# Mutations in a minibinder for a RelE/ParE family toxin

The target is a type II toxin-antitoxin system RelE/ParE family toxin from Bacteroidota.

Target sequence: MDYIIEFADKAQFELFDGWSWYEMQQTGLGNRFEDEVYKKIEQVRKNPLFYMVVGKHRQANTEVFPYVIVFRIEKKRNVIWIASIFHTSRHPKRKNR

Starting binder: MTNKEKLEGRLALLKSAVRNYERGESSGEEVVRIIKFLASRVEDPEKRDRMIANASRDPREVVEIFEEVVEAAQ

Computed backbone of the complex, before any changes:
């Protein structure tokens, strides 16, 4: 059964903020960032258990951009909850393992 | 990744924003911002204008309009 993707408010704004920042650097770069995020989310949706558990969530890295997608599986609702989409260098308290 | 798959990602974002607004978990200002972000990416000017016109008035209608965008894509 295919999971439904839902975004927390924080993740929604982080995606928009990331898009805006990259688009200011170069026209079209924000779109590429957004596409990479959706690509990773689709990979997560298809195989969510592949990704490492970190605390109460799981983490997946985008391939080109230095972002982490933090998510959890809400199996009862058939949902993958995207909790955060953060830049790795902007969150120094992120655990390294 | 196909154009339709990218649009499905945007639809999921839109649905999440509207759901949170309908539940009182986010403000009208927040949902309008996401809608305008997504509407700017819609190629069909009629659908884009309809999304913007309904952004604050009827966010659920915006979801329906964007579903048409996704269905038309291939």
């Amino acid at each position: 059964m295919d999971y439904i993707i839902e975004f927390a408010d924080k993740a929604q704004f982080e995606l928009f903020d990331g898009w805006s920042w990259y688009e200011m650097q170069q026209t079209g770069l924000g779109n590429r960032f957004e596409d990479e995020v959706y690509k990773k989310i689709e990979q997560v949706r298809k195989n969510p258990l592949f990704y490492m558990v970190v605390g109460k969530h799981r983490q997946a890295n985008t391939e080109v951009f230095p972002y982490v997608i933090v998510f959890r599986i809400e199996k009862k609702r058939n949902v993958i909850w995207i909790a955060s989409i953060f830049h790795t260098s902007r969150h120094p308290k992120r655990k390294n393992r | 990744m196909t154009n339709k798959e990218k649009l499905e990602g945007r639809l999921a974002l839109l649905k999440s924003a509207v759901r949170n607004y309908e539940r009182g978990e986010s403000s009208g200002e927040e949902v309008v911002r996401i809608i305008k972000f997504l509407a700017s990416r819609v190629e069909d000017p009629e659908k884009r204008d309809r999304m913007i016109a309904n952004a604050s008035r009827d966010p659920r209608e915006v979801v329906e309009i964007f579903e048409e965008v996704v269905e038309a894509a291939q």

All structures and outcomes here are computed predictions, plausible but untested by experiment.

1. A12R+A17M+R41W. Binder A12 rests against target I5, A17 grazes target Q12, and R41 forms a salt bridge with target E34. Predicted binding is reduced relative to the starting design. The mutant cannot be placed reliably; added bulk or the removal of the bridging charge could be responsible.

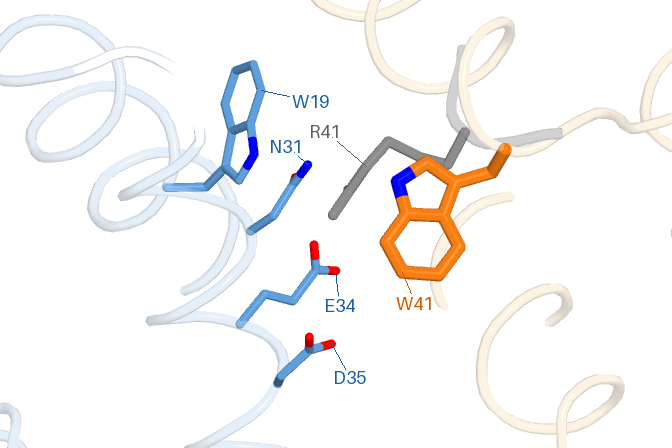
R41W near target W19, N31, E34 and D35, with the old side chain gray, the new one orange and target residues blue. In every panel, a dashed line is a polar contact in that particular model; the discussion ignores those that don't recur across predictions.

2. G9K+A12E. Binder G9 brushes target F7 and Y38, and A12 touches target I5. The modelled interface deteriorates. K9 meets F7 and hydrogen-bonds to the I5 backbone, while E12 hydrogen-bonds to target Q12. However, the binder shifts, breaking its K6 salt bridge to target D35 and its R10 contact with Y38. The longer side chains may fit only by displacing the helix.

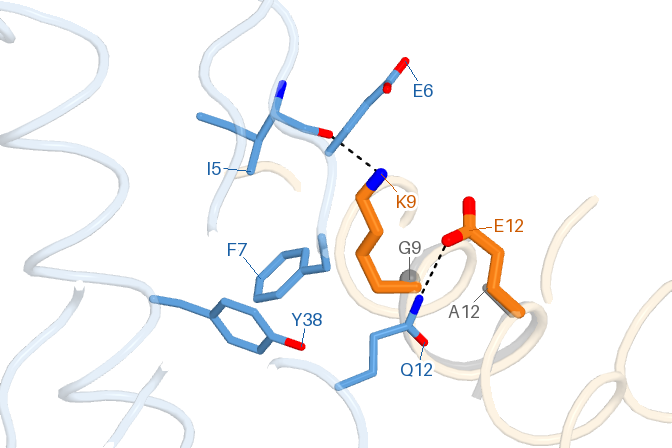
G9K+A12E near target I5, F7 and Q12, with the old binder laid onto the new pose.

3. K6L+E25M+R33S. Binder K6 pairs with target D35, E25 skims target D9, and R33 lies against target F13 and F16. The mutant scores below the running best, and its position is uncertain. Leucine cannot form a salt bridge and serine covers little aromatic surface, so either could contribute.

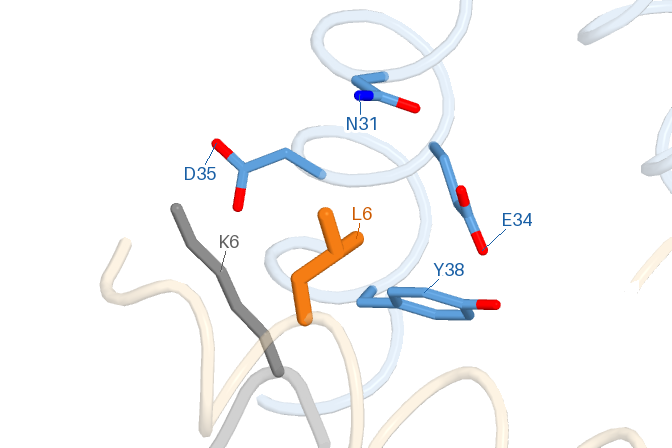
K6L beside target N31, E34, D35 and Y38.

4. R10E+A17R. Binder R10 forms a salt bridge with target E34 and leans on target Y38; A17 lightly touches target Q12. Predicted binding is sharply reduced. No dependable pose emerges, but a glutamate facing E34 would plausibly turn attraction into repulsion.

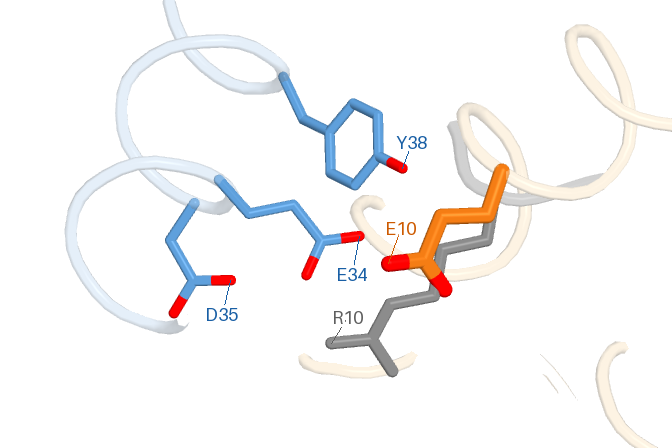
R10E near target E34, D35 and Y38, with the mutant laid onto the earlier pose.

5. K6N+S16A+R41E. Binder K6 and R41 pair with target D35 and E34, respectively, and S16 hydrogen-bonds to the target F7 backbone. The modelled interaction gets much weaker. The model finds no convincing arrangement, perhaps because the chemistry behind all these polar contacts is removed at once.

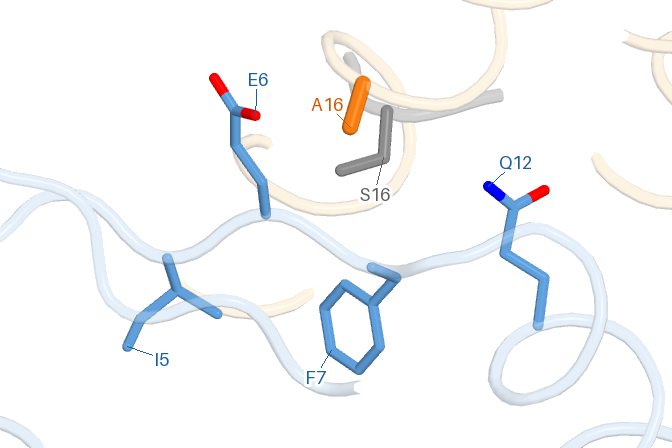
S16A near target I5, E6, F7 and Q12, with the mutant laid onto the earlier pose.

6. V18I+I34F+E64A. Of these binder residues, only I34 consistently touches the target, at Q12. The combination is predicted to diminish binding greatly. The pose is unresolved. Phenylalanine may crowd the interface, although the other mutations could disturb the binder's own fold.

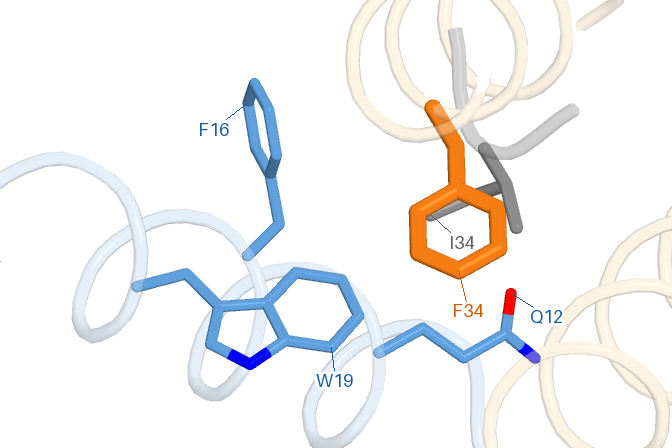
I34F beside target Q12, F16 and W19.

7. E30Y+R33K. Binder E30 touches target F13 and lies near the similarly charged target D9; R33 covers F13 and target F16. Predicted binding is reduced. Y30 keeps the F13 contact and hydrogen-bonds to target Q12, but K33 has no lasting partner. Uncovering the aromatic rings may outweigh the relief of repulsion.

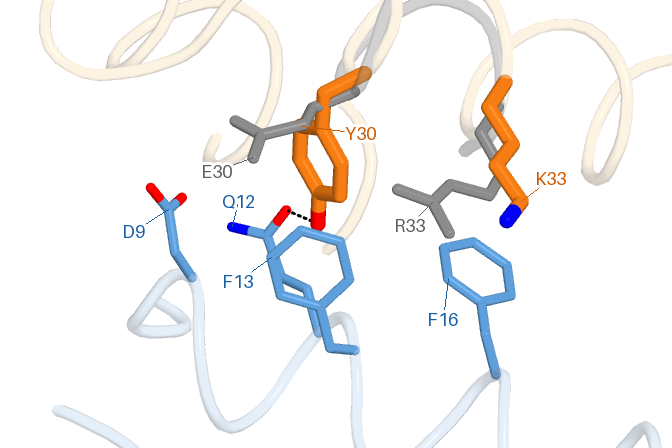
E30Y+R33K beside target D9, Q12, F13 and F16.

8. M1D+R41I. Binder M1 lies against target Y38 and K39, and R41 pairs with target E34. The modelled interface deteriorates. D1 disengages, I41 meets target W19, and the binder moves, breaking the hydrogen bond from its S16 to the target F7 backbone. The new hydrophobic contact seems insufficient compensation.

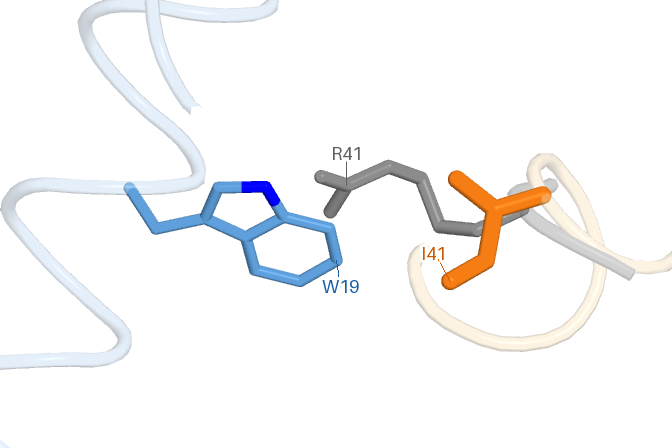
R41I near target W19, with the old binder laid onto the new pose.

9. G9A+A17T. Binder G9 grazes target F7 and Y38, and A17 grazes target Q12. Predicted binding is improved, making this the running best. A9 settles against F7 and T17 brushes target F13. In a shifted pose, binder M1 reaches target F7, I41 and E42, though binder K6 loses target D35 and R10 loses Y38. Alanine may steady the helix and fill a small gap, but its share of the gain is unknown.

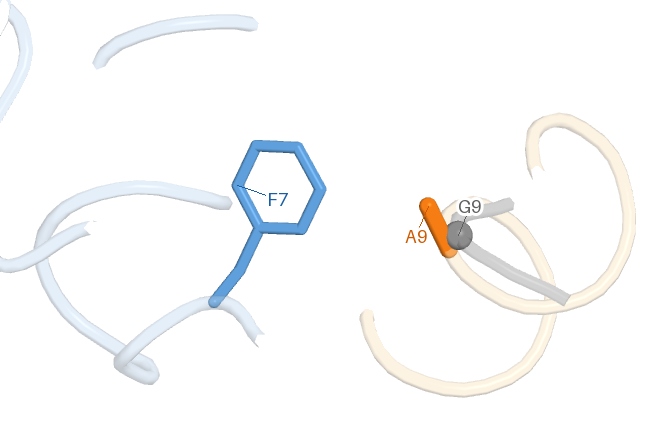
G9A near target F7, with the old binder laid onto the new pose.

10. N3K+K15R+F37W. Binder N3 and K15 have no regular target partners, while F37 touches target F16 and W19. The modelled interaction gets much stronger, and the mutant becomes the running best. K3 and R15 stay clear, whereas W37 spans target L15, F16, W19 and E34. The binder shifts again, giving up its new M1 contacts, restoring its K6 bridge to target D35, and bringing A9 and R10 against target Y38. The larger indole ring probably fills the hydrophobic patch better, though it is not tested alone.

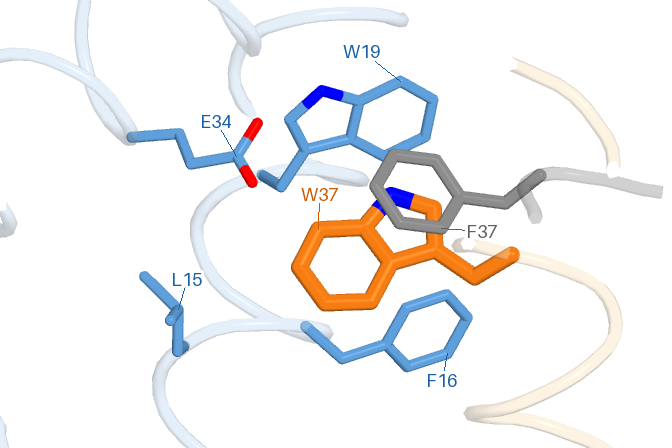
F37W beside target L15, F16, W19 and E34.

11. G28R+E30G+V69I. Binder G28 and V69 make no sustained target contact; E30 touches target F13 near the acidic target D9. These mutations are predicted to boost binding and join the running best. G30 only skims F13, and R28 and I69 remain off the interface. Less repulsion from D9 is a possible reason, though mutant 7 suggests that removing this charge does not guarantee a gain.

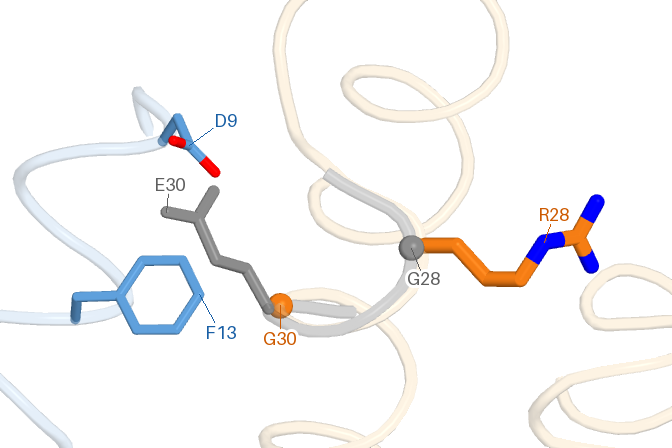
E30G and G28R, shown with target D9 and F13.

12. R10E+L13I+S16A. Binder R10 engages target E34 and Y38, L13 nestles among target F7, Q12 and L15, and S16 bonds to the F7 backbone. The mutant scores far below the running best and has no trustworthy pose. Charge reversal and loss of the hydroxyl are suspects, as in mutants 4 and 5; isoleucine's branching may also fit poorly.

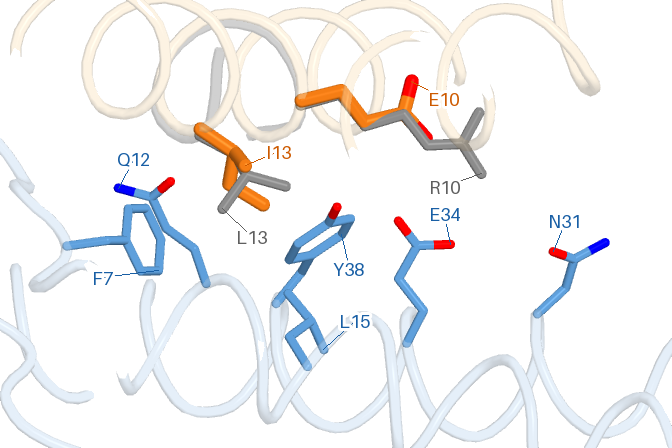
L13I and R10E near target F7, Q12, L15, E34 and Y38.

13. S16Y+R19Y+S26N. Binder S16 bonds to the target F7 backbone, R19 forms a salt bridge with target E6, and S26 brushes target D9. Predicted binding is greatly reduced. Placement is unreliable, but tyrosine is probably too large for serine's spot against the strand, and cannot replace arginine's charge.

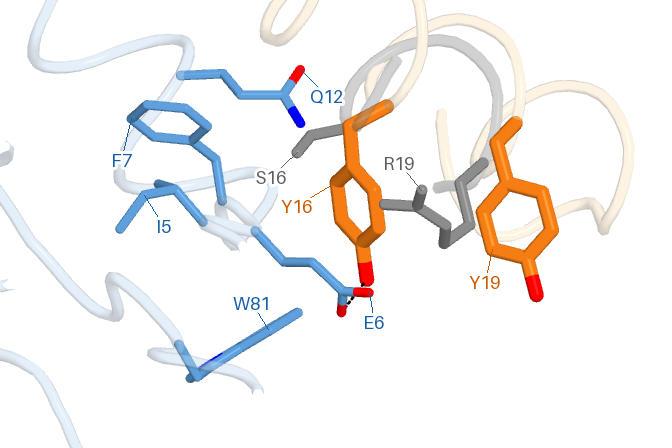
S16Y and R19Y near target I5, E6, F7, Q12 and W81.

14. K6R+I34L+R41T. Binder K6 pairs with target D35, I34 touches target F13 and F16, and R41 bonds to target N31 and E34. The modelled interface deteriorates markedly. R6 retains the salt bridge, but L34 keeps only F16, and T41 trades its polar partners for target W19. Binder S16 also switches from the target F7 backbone to that of I5. These losses together may explain the decline.

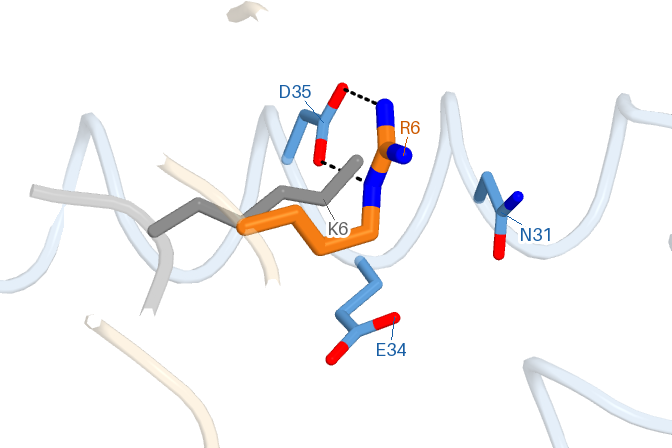
K6R beside target N31, E34 and D35.

15. R10Y+W37Y. Binder R10 engages target E34 and Y38, and W37 covers target L15, F16, W19 and E34. The modelled interaction gets far weaker. Both tyrosines hydrogen-bond to E34, but the R10 salt bridge and the W37 contact with L15 disappear. Neutral hydrogen bonds seem a poor exchange for charge and broad hydrophobic coverage.

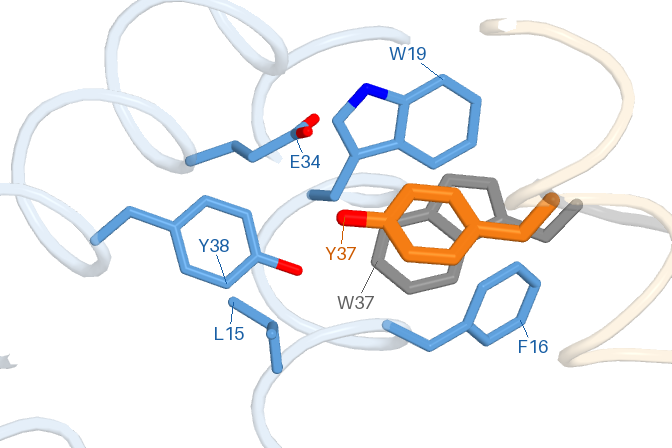
W37Y beside target L15, F16, W19, E34 and Y38.

16. A9G+R10K+S26A. Binder A9 and R10 touch target Y38, R10 also pairs with target E34, and S26 skims target D9. Predicted binding is essentially unchanged, and the running best is kept. G9 grazes Y38, A26 still skims D9, and K10 holds Y38 without the salt bridge. A nearby positive charge may suffice at position 10, and the A9 methyl appears dispensable here.

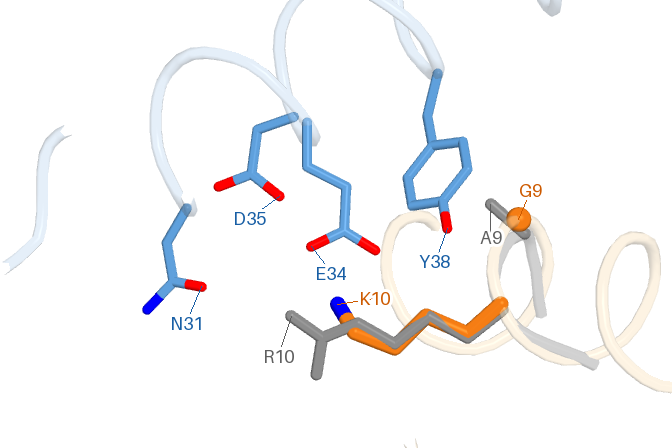
R10K and A9G near target N31, E34, D35 and Y38.

17. M1R+R10N+R41Y. Binder M1 and R10 touch target Y38, R10 and R41 pair with target E34, and R41 also bonds to target N31. The mutant scores below the running best. R1 disengages, N10 hydrogen-bonds to Y38, and Y41 hydrogen-bonds to target W19, N31 and E34. Binder K6 gains a bridge to E34, but apparently cannot make up for both arginines.

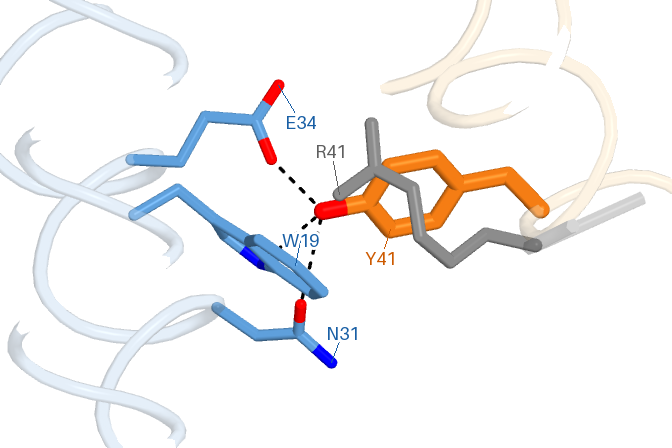
R41Y beside target W19, N31 and E34.

18. N20R+R23Q+I34V. Binder N20 hydrogen-bonds to the target F7 backbone, R23 lies near the similarly charged target R77, and I34 touches target F13 and F16. Predicted binding is reduced. R20 keeps the backbone bond, pairs with target D9 and reaches target W81, while Q23 avoids the repulsion. Yet V34 loses F13, and binder L13, S16 and R19 lose packing against target L15, F7 and E6, respectively. The looser fit may outweigh the better charge pairing.

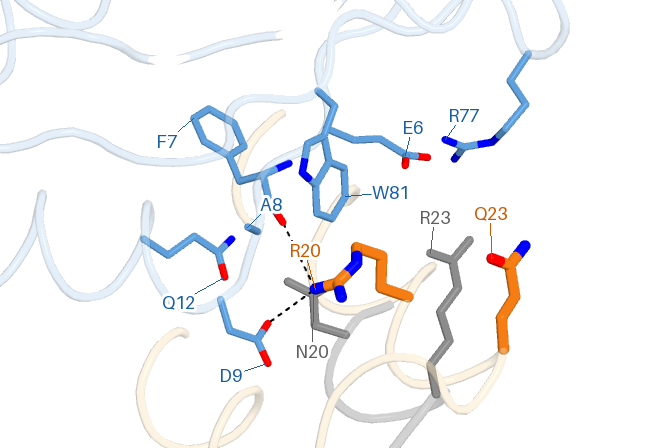
N20R and R23Q near target E6, F7, D9, R77 and W81.

The best design overall is mutant 11, which carries N3K+G9A+K15R+A17T+G28R+E30G+F37W+V69I. It scores far above the starting design, and its interface is modelled with confidence.

Final binder: MTKKEKLEARLALLRSTVRNYERGESSREGVVRIIKWLASRVEDPEKRDRMIANASRDPREVVEIFEEIVEAAQ

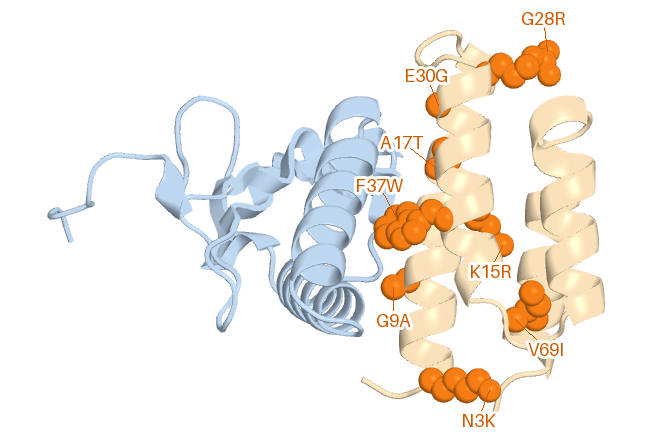
The final complex, with the target pale blue, the binder pale orange and side chains that differ from the start as orange spheres.

Because the mutations come in groups, the preference at any single position remains an inference. The predictions favor a hydrophobic center, with binder L13 against target F7, Q12 and L15, binder I34 against target F13 and F16, and a large tryptophan at position 37 across target L15, F16 and W19.

Around that center they favor positive side chains facing the target's acids: binder K6 for D35, R10 and R41 for E34, and R19 for E6. Lysine appears tolerable at position 10. Compact polar residues complete the fit, with binder S16 and N20 bonding to the target F7 backbone and T17 to target Q12. Binder M1 and a small residue at position 9 sit by target Y38.

The predictions argue against acids at binder positions 10 and 41, and more tentatively at 30. They also disfavor bulky replacements at 9, 12, 16 and 17, reshaping L13 or I34, and trading charge pairs or hydrophobic coverage for extra hydrogen bonds.